# Design review: a nanobody against holo-[acyl-carrier-protein] synthase

The target is holo-[acyl-carrier-protein] synthase from the Terrabacteria group.

Target sequence: MQQVGIDIEEISRFENKTIENDSHFLNKIYTENELDYCFSNAQPARHLAARFCAKEAVVKALSNILNKNLSYSQIEILRRENGSPYVNLIGCEENIAIALSLSHDKDKAIAFVIANKL

Starting nanobody: QVQLQESGGGLVQAGGSLRLSCAASGRTSDILAMGWFRQAPGKEREFVTAILWEIGRTNYADSVKGRFTISRDNAKNTAYLQMNSLKPEDTAVYYCAGYENFLSEDEEDYDYWGQGTQVTVSS

Here is the predicted structure of the unmutated complex.
Amino acid sequence: MQQVGIDIEEISRFENKTIENDSHFLNKIYTENELDYCFSNAQPARHLAARFCAKEAVVKALSNILNKNLSYSQIEILRRENGSPYVNLIGCEENIAIALSLSHDKDKAIAFVIANKL
Amino acid sequence: QVQLQESGGGLVQAGGSLRLSCAASGRTSDILAMGWFRQAPGKEREFVTAILWEIGRTNYADSVKGRFTISRDNAKNTAYLQMNSLKPEDTAVYYCAGYENFLSEDEEDYDYWGQGTQVTVSS
Repeated sequence: MQQVGIDIEEISRFENKTIENDSHFLNKIYTENELDYCFSNAQPARHLAARFCAKEAVVKALSNILNKNLSYSQIEILRRENGSPYVNLIGCEENIAIALSLSHDKDKAIAFVIANKL
Repeated sequence: QVQLQESGGGLVQAGGSLRLSCAASGRTSDILAMGWFRQAPGKEREFVTAILWEIGRTNYADSVKGRFTISRDNAKNTAYLQMNSLKPEDTAVYYCAGYENFLSEDEEDYDYWGQGTQVTVSS
């Protein structure tokens, strides 16, 4: 049975975060690959917010599939060659198919997830 | 080690308000999420609300949404729970809790706990 998750985030919550000042916090949420991508952009906040939003959507979708929550850093949001987002579950032995869609406007990011245990 | 100290509990009439405080001391940089849980007599402890400390993202239990507000003062390492429109069913011991890894509604995830403060709402 398909499970769904959705989340919306204020981009402003992530403004003014830097690797230099916020590494302890950022490393609890994001993987090194995610941080490398987000901070390669001139305005990282949008990218940080989108990935957090995706992680929350995944947590909601997996709540009926997994007995134990994954940490945010175990839910890695990556990009395909065509730029579309996808989810890599780190340290999860369950075989789960996840579809992810992201969108944003000026102020907010939104994520939608469909998860299916295989 | 992190220590959490609640304050602000007491007796209040139905429809009234209280503000609880949770002061954190020790290695407070280890805390990612701060939460409030409550336990009424004869019931299991239940989630009330939580906040992701650094970014202010919040979750609320449905039973308190619109009436309770969690906030933080990072300079004082203190989380607050503003409780408005209190009802007799809000009577409980309220516990502050801290967790290192993510925003959670599950009490089993929380590593650090205060001793609790009694809130009694009279009809």

The structures and the binding verdicts below all come from computer prediction; nothing here was measured.

## Trial 1: I55D

Once I55D was made in the starting design, the interaction with the target was predicted to be undermined. Residues are counted straight along each chain, which puts I55 in the binder's CDR2. There its side chain lay against the target's R13, F14, F25 and F52, and its backbone hydrogen-bonded to R13. The model could not place the variant with confidence, so D55 has no dependable contacts to compare. The likely problem is polarity: a small, charged aspartate is a poor replacement for a greasy side chain beside three phenylalanines. The starting design remained the working design.

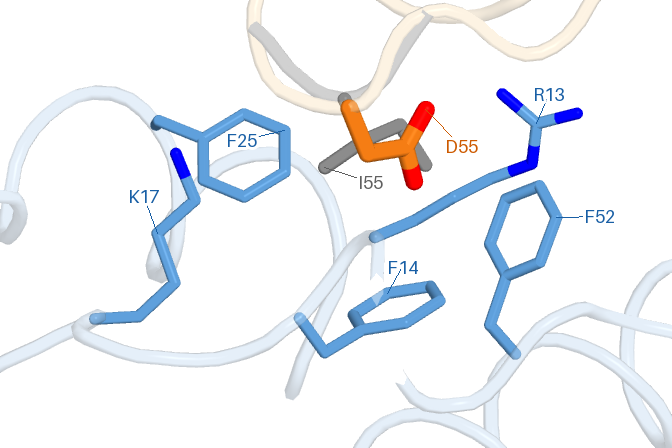
Close-up of I55D laid onto the earlier design's pose, with the old side chain in gray, the new one in orange and target residues R13, F14, K17, F25 and F52 in blue. Each close-up shows one of several predicted models, with close polar atoms joined by dashes; a bond that most other predictions lack is treated as absent in the text.

## Trial 2: S29D

Binding was evaluated for S29D, which was predicted neither to help nor to hurt. S29 is in CDR1, where it sat against the target's H24 and hydrogen-bonded to it through its backbone. D29 still rested against H24, but the hydrogen bond was no longer seen. The added negative charge apparently made up for that loss, or the bond counted for little; the contacts do not say which. The mutation was not carried forward.

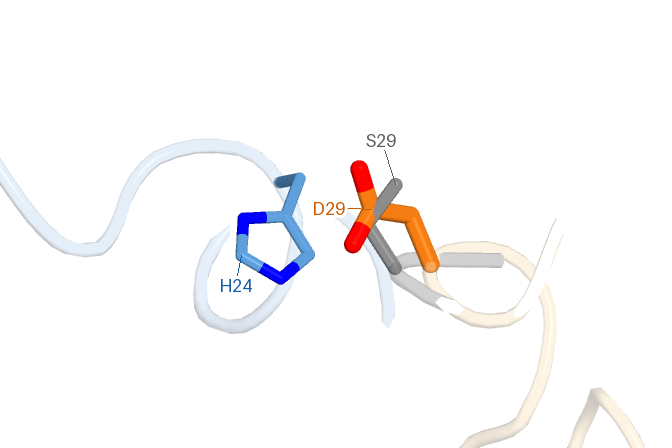
Close-up of S29D beside target residue H24.

## Trial 3: R57S

From what the model said, R57S likely diminished binding. R57, in CDR2, formed salt bridges with the target's D7 and E9, although the target's K60, also positive, was close by. Serine is short and uncharged, so it cannot form those salt bridges, and that is the probable reason for the decline. The variant's own pose was too uncertain to show what S57 did instead. The working design kept R57.

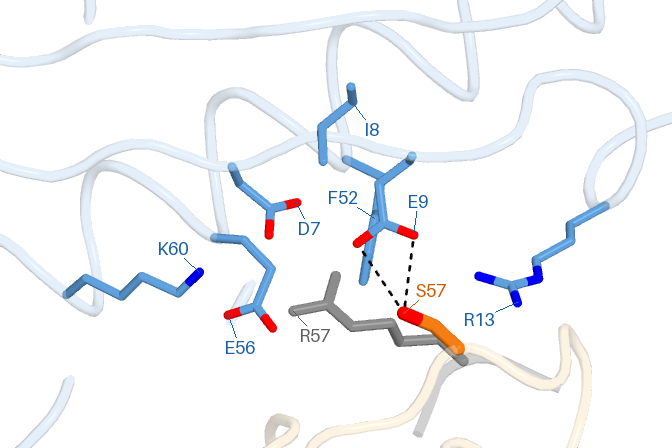
Close-up of R57S, with target residues D7, I8, E9, R13, F52, E56 and K60.

## Trial 4: L32Y, E54Y and I55E

Here is what L32Y, E54Y and I55E did together to this binder: they lowered its predicted affinity. In CDR1, L32 had lain against the target's F25, K28 and I29. In CDR2, E54 had paired its negative charge with K17, hydrogen-bonded to K17 through its backbone and touched F25, despite having the target's acidic D22 nearby. I55 had filled the greasy patch described in trial 1.

None of the three new side chains was placed reliably. I55E again put an acid among phenylalanines, which probably contributed, but the shares of L32Y and E54Y cannot be separated. All three mutations were dropped.

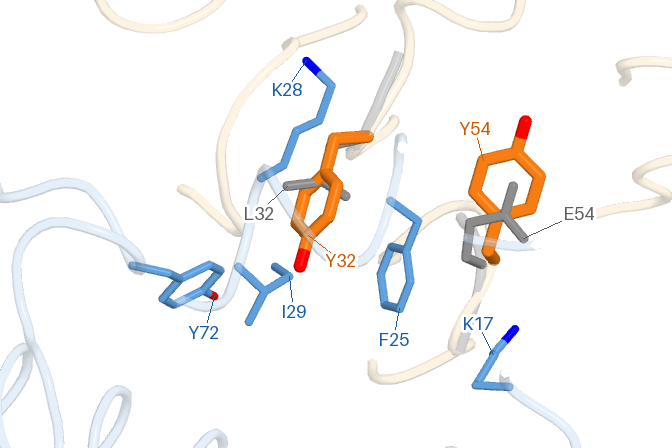
Close-up of L32Y and E54Y laid onto the earlier design's pose, with target residues K17, F25, K28, I29 and Y72.

## Trial 5: Y99D, N101L and F102L

Introducing Y99D, N101L and F102L together was expected to lower binding to the target. All three positions are in CDR3. Y99 had no steady contact with the target, and N101 made only marginal contact with K28 and Y72. F102 did more, lying against N69, S71 and Y72.

The model gave no trustworthy placement for the new residues. Because the mutations came as a set, the decline cannot be pinned on any one of them. The working design was unchanged.

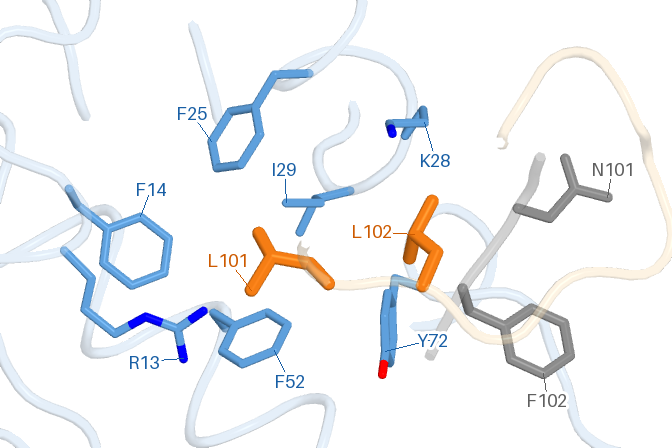
Close-up of N101L and F102L, with target residues R13, F14, F25, K28, I29, F52 and Y72.

## Trial 6: N101K

The N101K variant showed better predicted binding. The asparagine in CDR3 had made only faint contact with the target's K28 and Y72, whereas K101 settled against S71. Lysine's longer side chain probably accounts for the firmer contact. N101K was carried forward, so the working design now had K101.

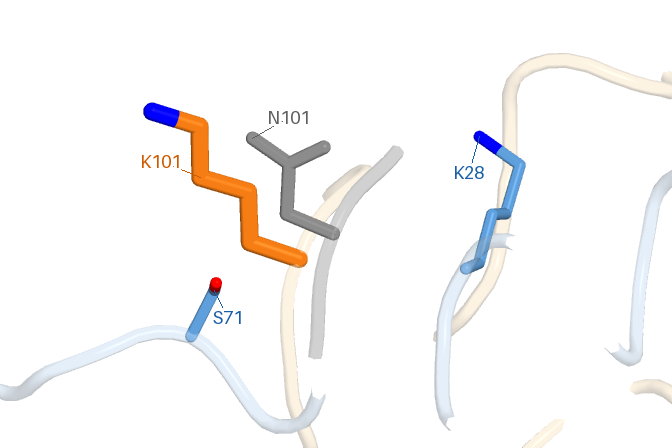
Close-up of N101K, with target residues K28 and S71.

## Trial 7: E100D, K101P and F102W

Once E100D, K101P and F102W were made together, the interaction with the target was predicted to be badly undermined. E100 had only grazed the target's K28. K101 had rested on S71, and F102 on N69 and Y72.

No new contacts could be read with confidence. K101P removed the positive charge and length gained in trial 6, which may be part of the reason, but the trial does not isolate it from the other two mutations. The working design kept E100, K101 and F102.

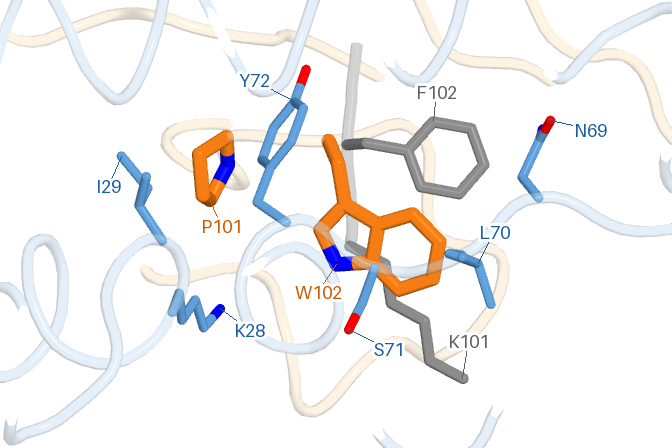
Close-up of K101P and F102W, with target residues K28, I29, N69, L70, S71 and Y72.

## Trial 8: L52I

Binding was evaluated for L52I, which was predicted to make no real difference either way. L52 is in CDR2, where it touched the target's F52 and Y72, and I52 touched the same two residues. Leucine and isoleucine are equally greasy and the same size, so a near-identical result is unsurprising. The working design stayed with L52.

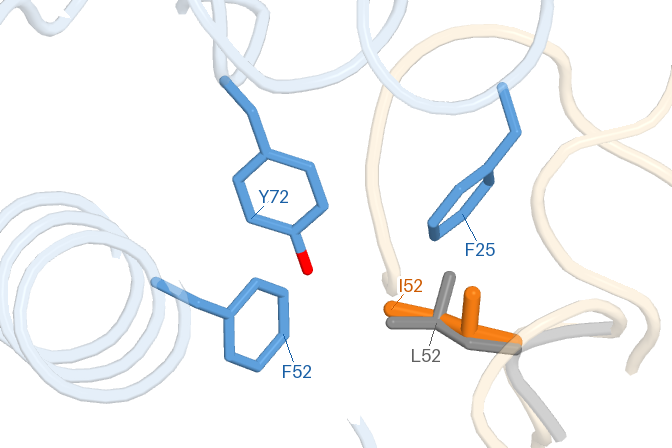
Close-up of L52I, with target residues F25, F52 and Y72.

## Trial 9: S29D

From what the model said, S29D, now tested alongside K101, likely had no effect on binding. S29's backbone hydrogen bond to the target's H24 gave way to side-chain contact between D29 and the same histidine. One modest contact seems to have been exchanged for another. S29 stayed in the working design.

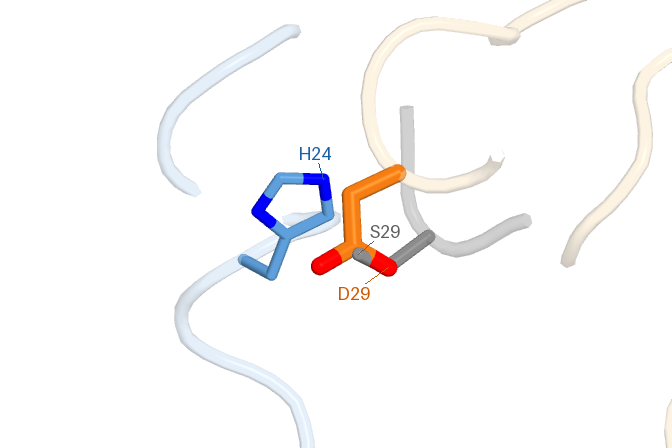
Close-up of S29D in the K101 design, with target residue H24.

## Trial 10: L52I, G56R and F102S

Here is what L52I, G56R and F102S did together to this binder: they raised its predicted affinity. I52 kept the contacts L52 had made with the target's F52 and Y72. G56 lost its backbone hydrogen bond to R13, and R56 only brushed that residue. S102 kept F102's contact with Y72 but not the one with N69.

Elsewhere, the binder's R57 gained a salt bridge with the target's E56, though it also came near the like-charged R13. A backbone hydrogen bond to K28 passed from D30 to I31. The new salt bridge may have helped, but the contacts do not settle the matter. L52I had been neutral alone, so the gain more likely came from the other two mutations or from the combination. All three were carried forward.

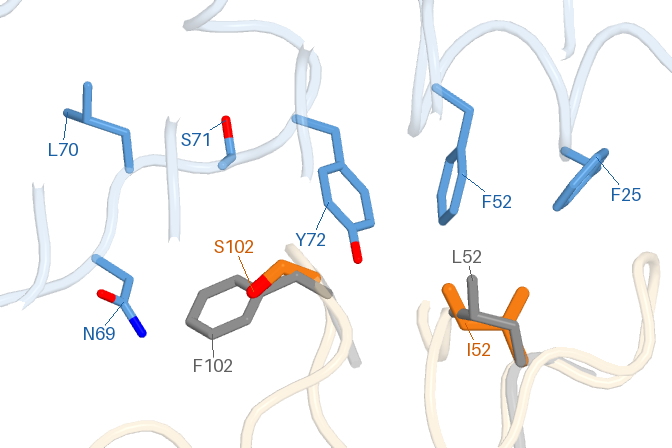
Close-up of L52I and F102S, with target residues F25, F52, N69, L70, S71 and Y72.

## Trial 11: S29D

Introducing S29D into the new working design was expected to leave binding to the target intact. By this point S29 made backbone hydrogen bonds to both H24 and K28 of the target. D29 kept both and added side-chain contact with H24. That extra contact brought no predicted benefit, and the contacts do not explain why. The working design kept S29.

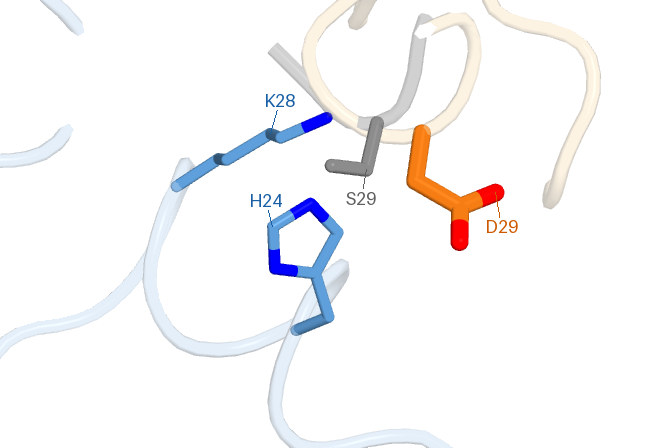
Close-up of S29D in the I52, R56, S102 design, with target residues H24 and K28.

## Trial 12: K101L

The K101L variant showed much poorer predicted binding. K101 had rested against the target's S71, and its backbone had hydrogen-bonded to the backbone of Y72. The model could not settle L101 into a dependable position. Leucine is shorter than lysine and carries no charge, which probably suits this polar spot less well. K101 stayed.

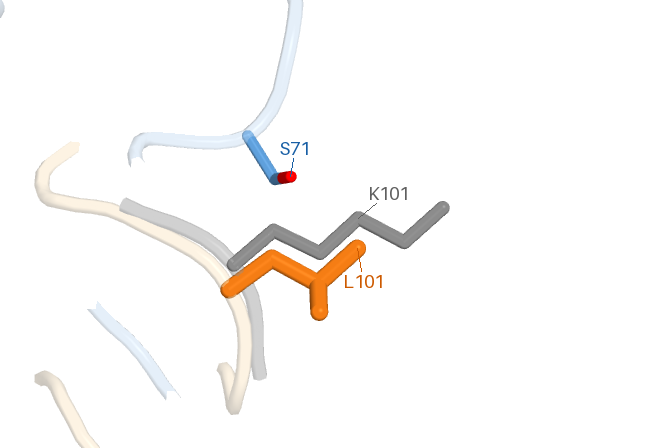
Close-up of K101L, with target residue S71.

## Trial 13: S102M

Once S102M was made, the interaction with the target was predicted to be greatly strengthened. S102, in CDR3, had touched only the target's Y72. M102 reached V59, N69 and Y72, and the binder's R57 also gained contact with the target's E56. Methionine's longer, greasier side chain probably covers more of this surface than serine can. S102M was carried forward.

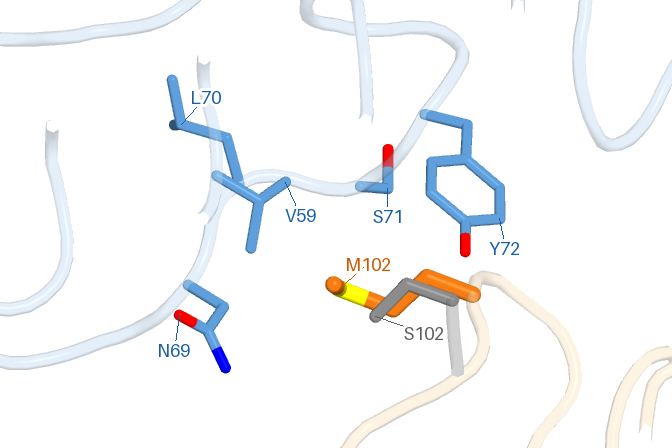
Close-up of S102M, with target residues V59, N69, L70, S71 and Y72.

## Trial 14: I31N

Binding was evaluated for I31N, which was predicted to hurt it badly. I31, in CDR1, had only slight contact with the target's K28, and N31 could not be placed with confidence. Exchanging a greasy side chain for a polar one may be the cause, but so thin a contact does not explain so large a loss. The working design kept I31.

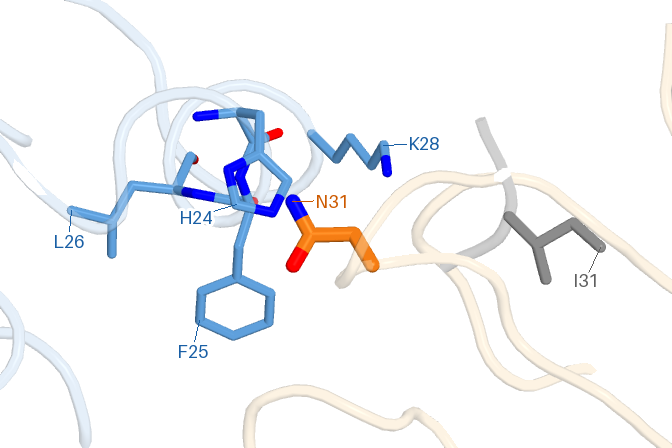
Close-up of I31N laid onto the earlier design's pose, with target residues H24, F25, L26 and K28.

## Trial 15: L32M

From what the model said, L32M likely diminished binding severely. L32, in CDR1, had touched the target's F25, K28, I29 and Y72. M32 kept K28 and I29 but lost both aromatic residues, and the binder's R57 lost its contact with the target's E56. Methionine is also greasy, so the fault probably lies in its different shape. L32 was retained.

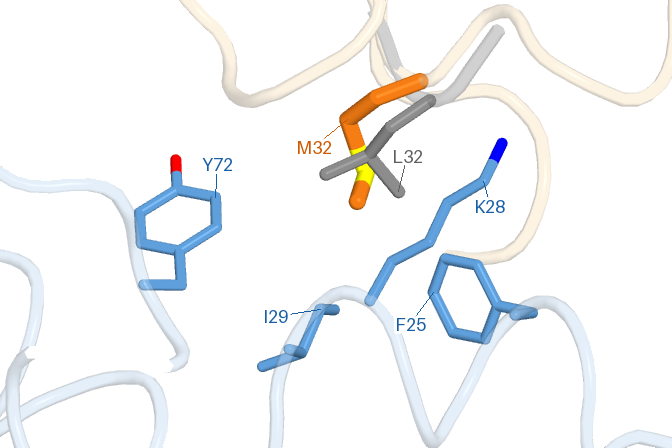
Close-up of L32M, with target residues F25, K28, I29 and Y72.

## The final design

The best design overall was the one that emerged from trial 13. It differs from the start by L52I, G56R, N101K and F102M, and its predicted binding is far better, though the model is only moderately confident in the interface.

Final nanobody: QVQLQESGGGLVQAGGSLRLSCAASGRTSDILAMGWFRQAPGKEREFVTAIIWEIRRTNYADSVKGRFTISRDNAKNTAYLQMNSLKPEDTAVYYCAGYEKMLSEDEEDYDYWGQGTQVTVSS

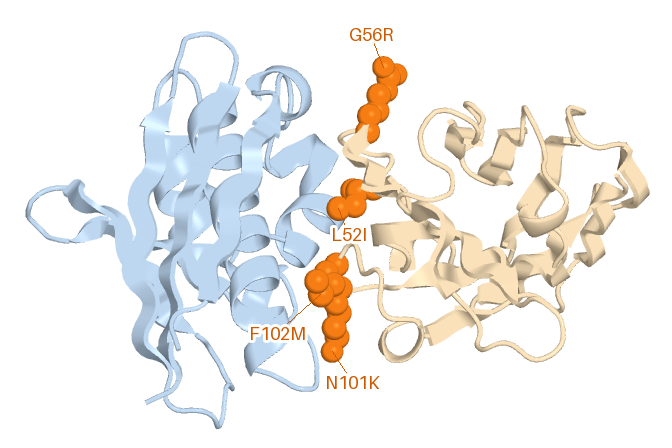
The whole final complex, with the target in pale blue, the binder in pale orange and the side chains that differ from the start as orange spheres.

## What this target wants from a binder

The predictions favor a greasy center with charged residues around it. Position 55 should stay greasy to sit among the target's R13, F14, F25 and F52; aspartate did worse there alone, and glutamate did worse as part of a set. Position 32 favors leucine specifically, since even methionine was costly. Position 52 accepts leucine or isoleucine against F52 and Y72. Position 31 should not become asparagine, although its contacts do not show why.

Position 57 needs arginine's positive charge to meet the target's acidic D7, E9 and E56. A glutamate at 54 suits K17, but its replacement was tested only in company. Arginine at 56 arrived within a successful set, so its own value is unproven.

In CDR3, lysine was the best residue tried at 101: it improved on asparagine, and leucine in its place was clearly worse. At 102, methionine far outdid serine. Greasiness alone may not be the rule there, because serine had replaced phenylalanine within a set that improved. Position 29 tolerates serine or aspartate, so it offers little to gain. The main things to avoid are acids in the greasy center and the loss of positive charge at 57 or 101.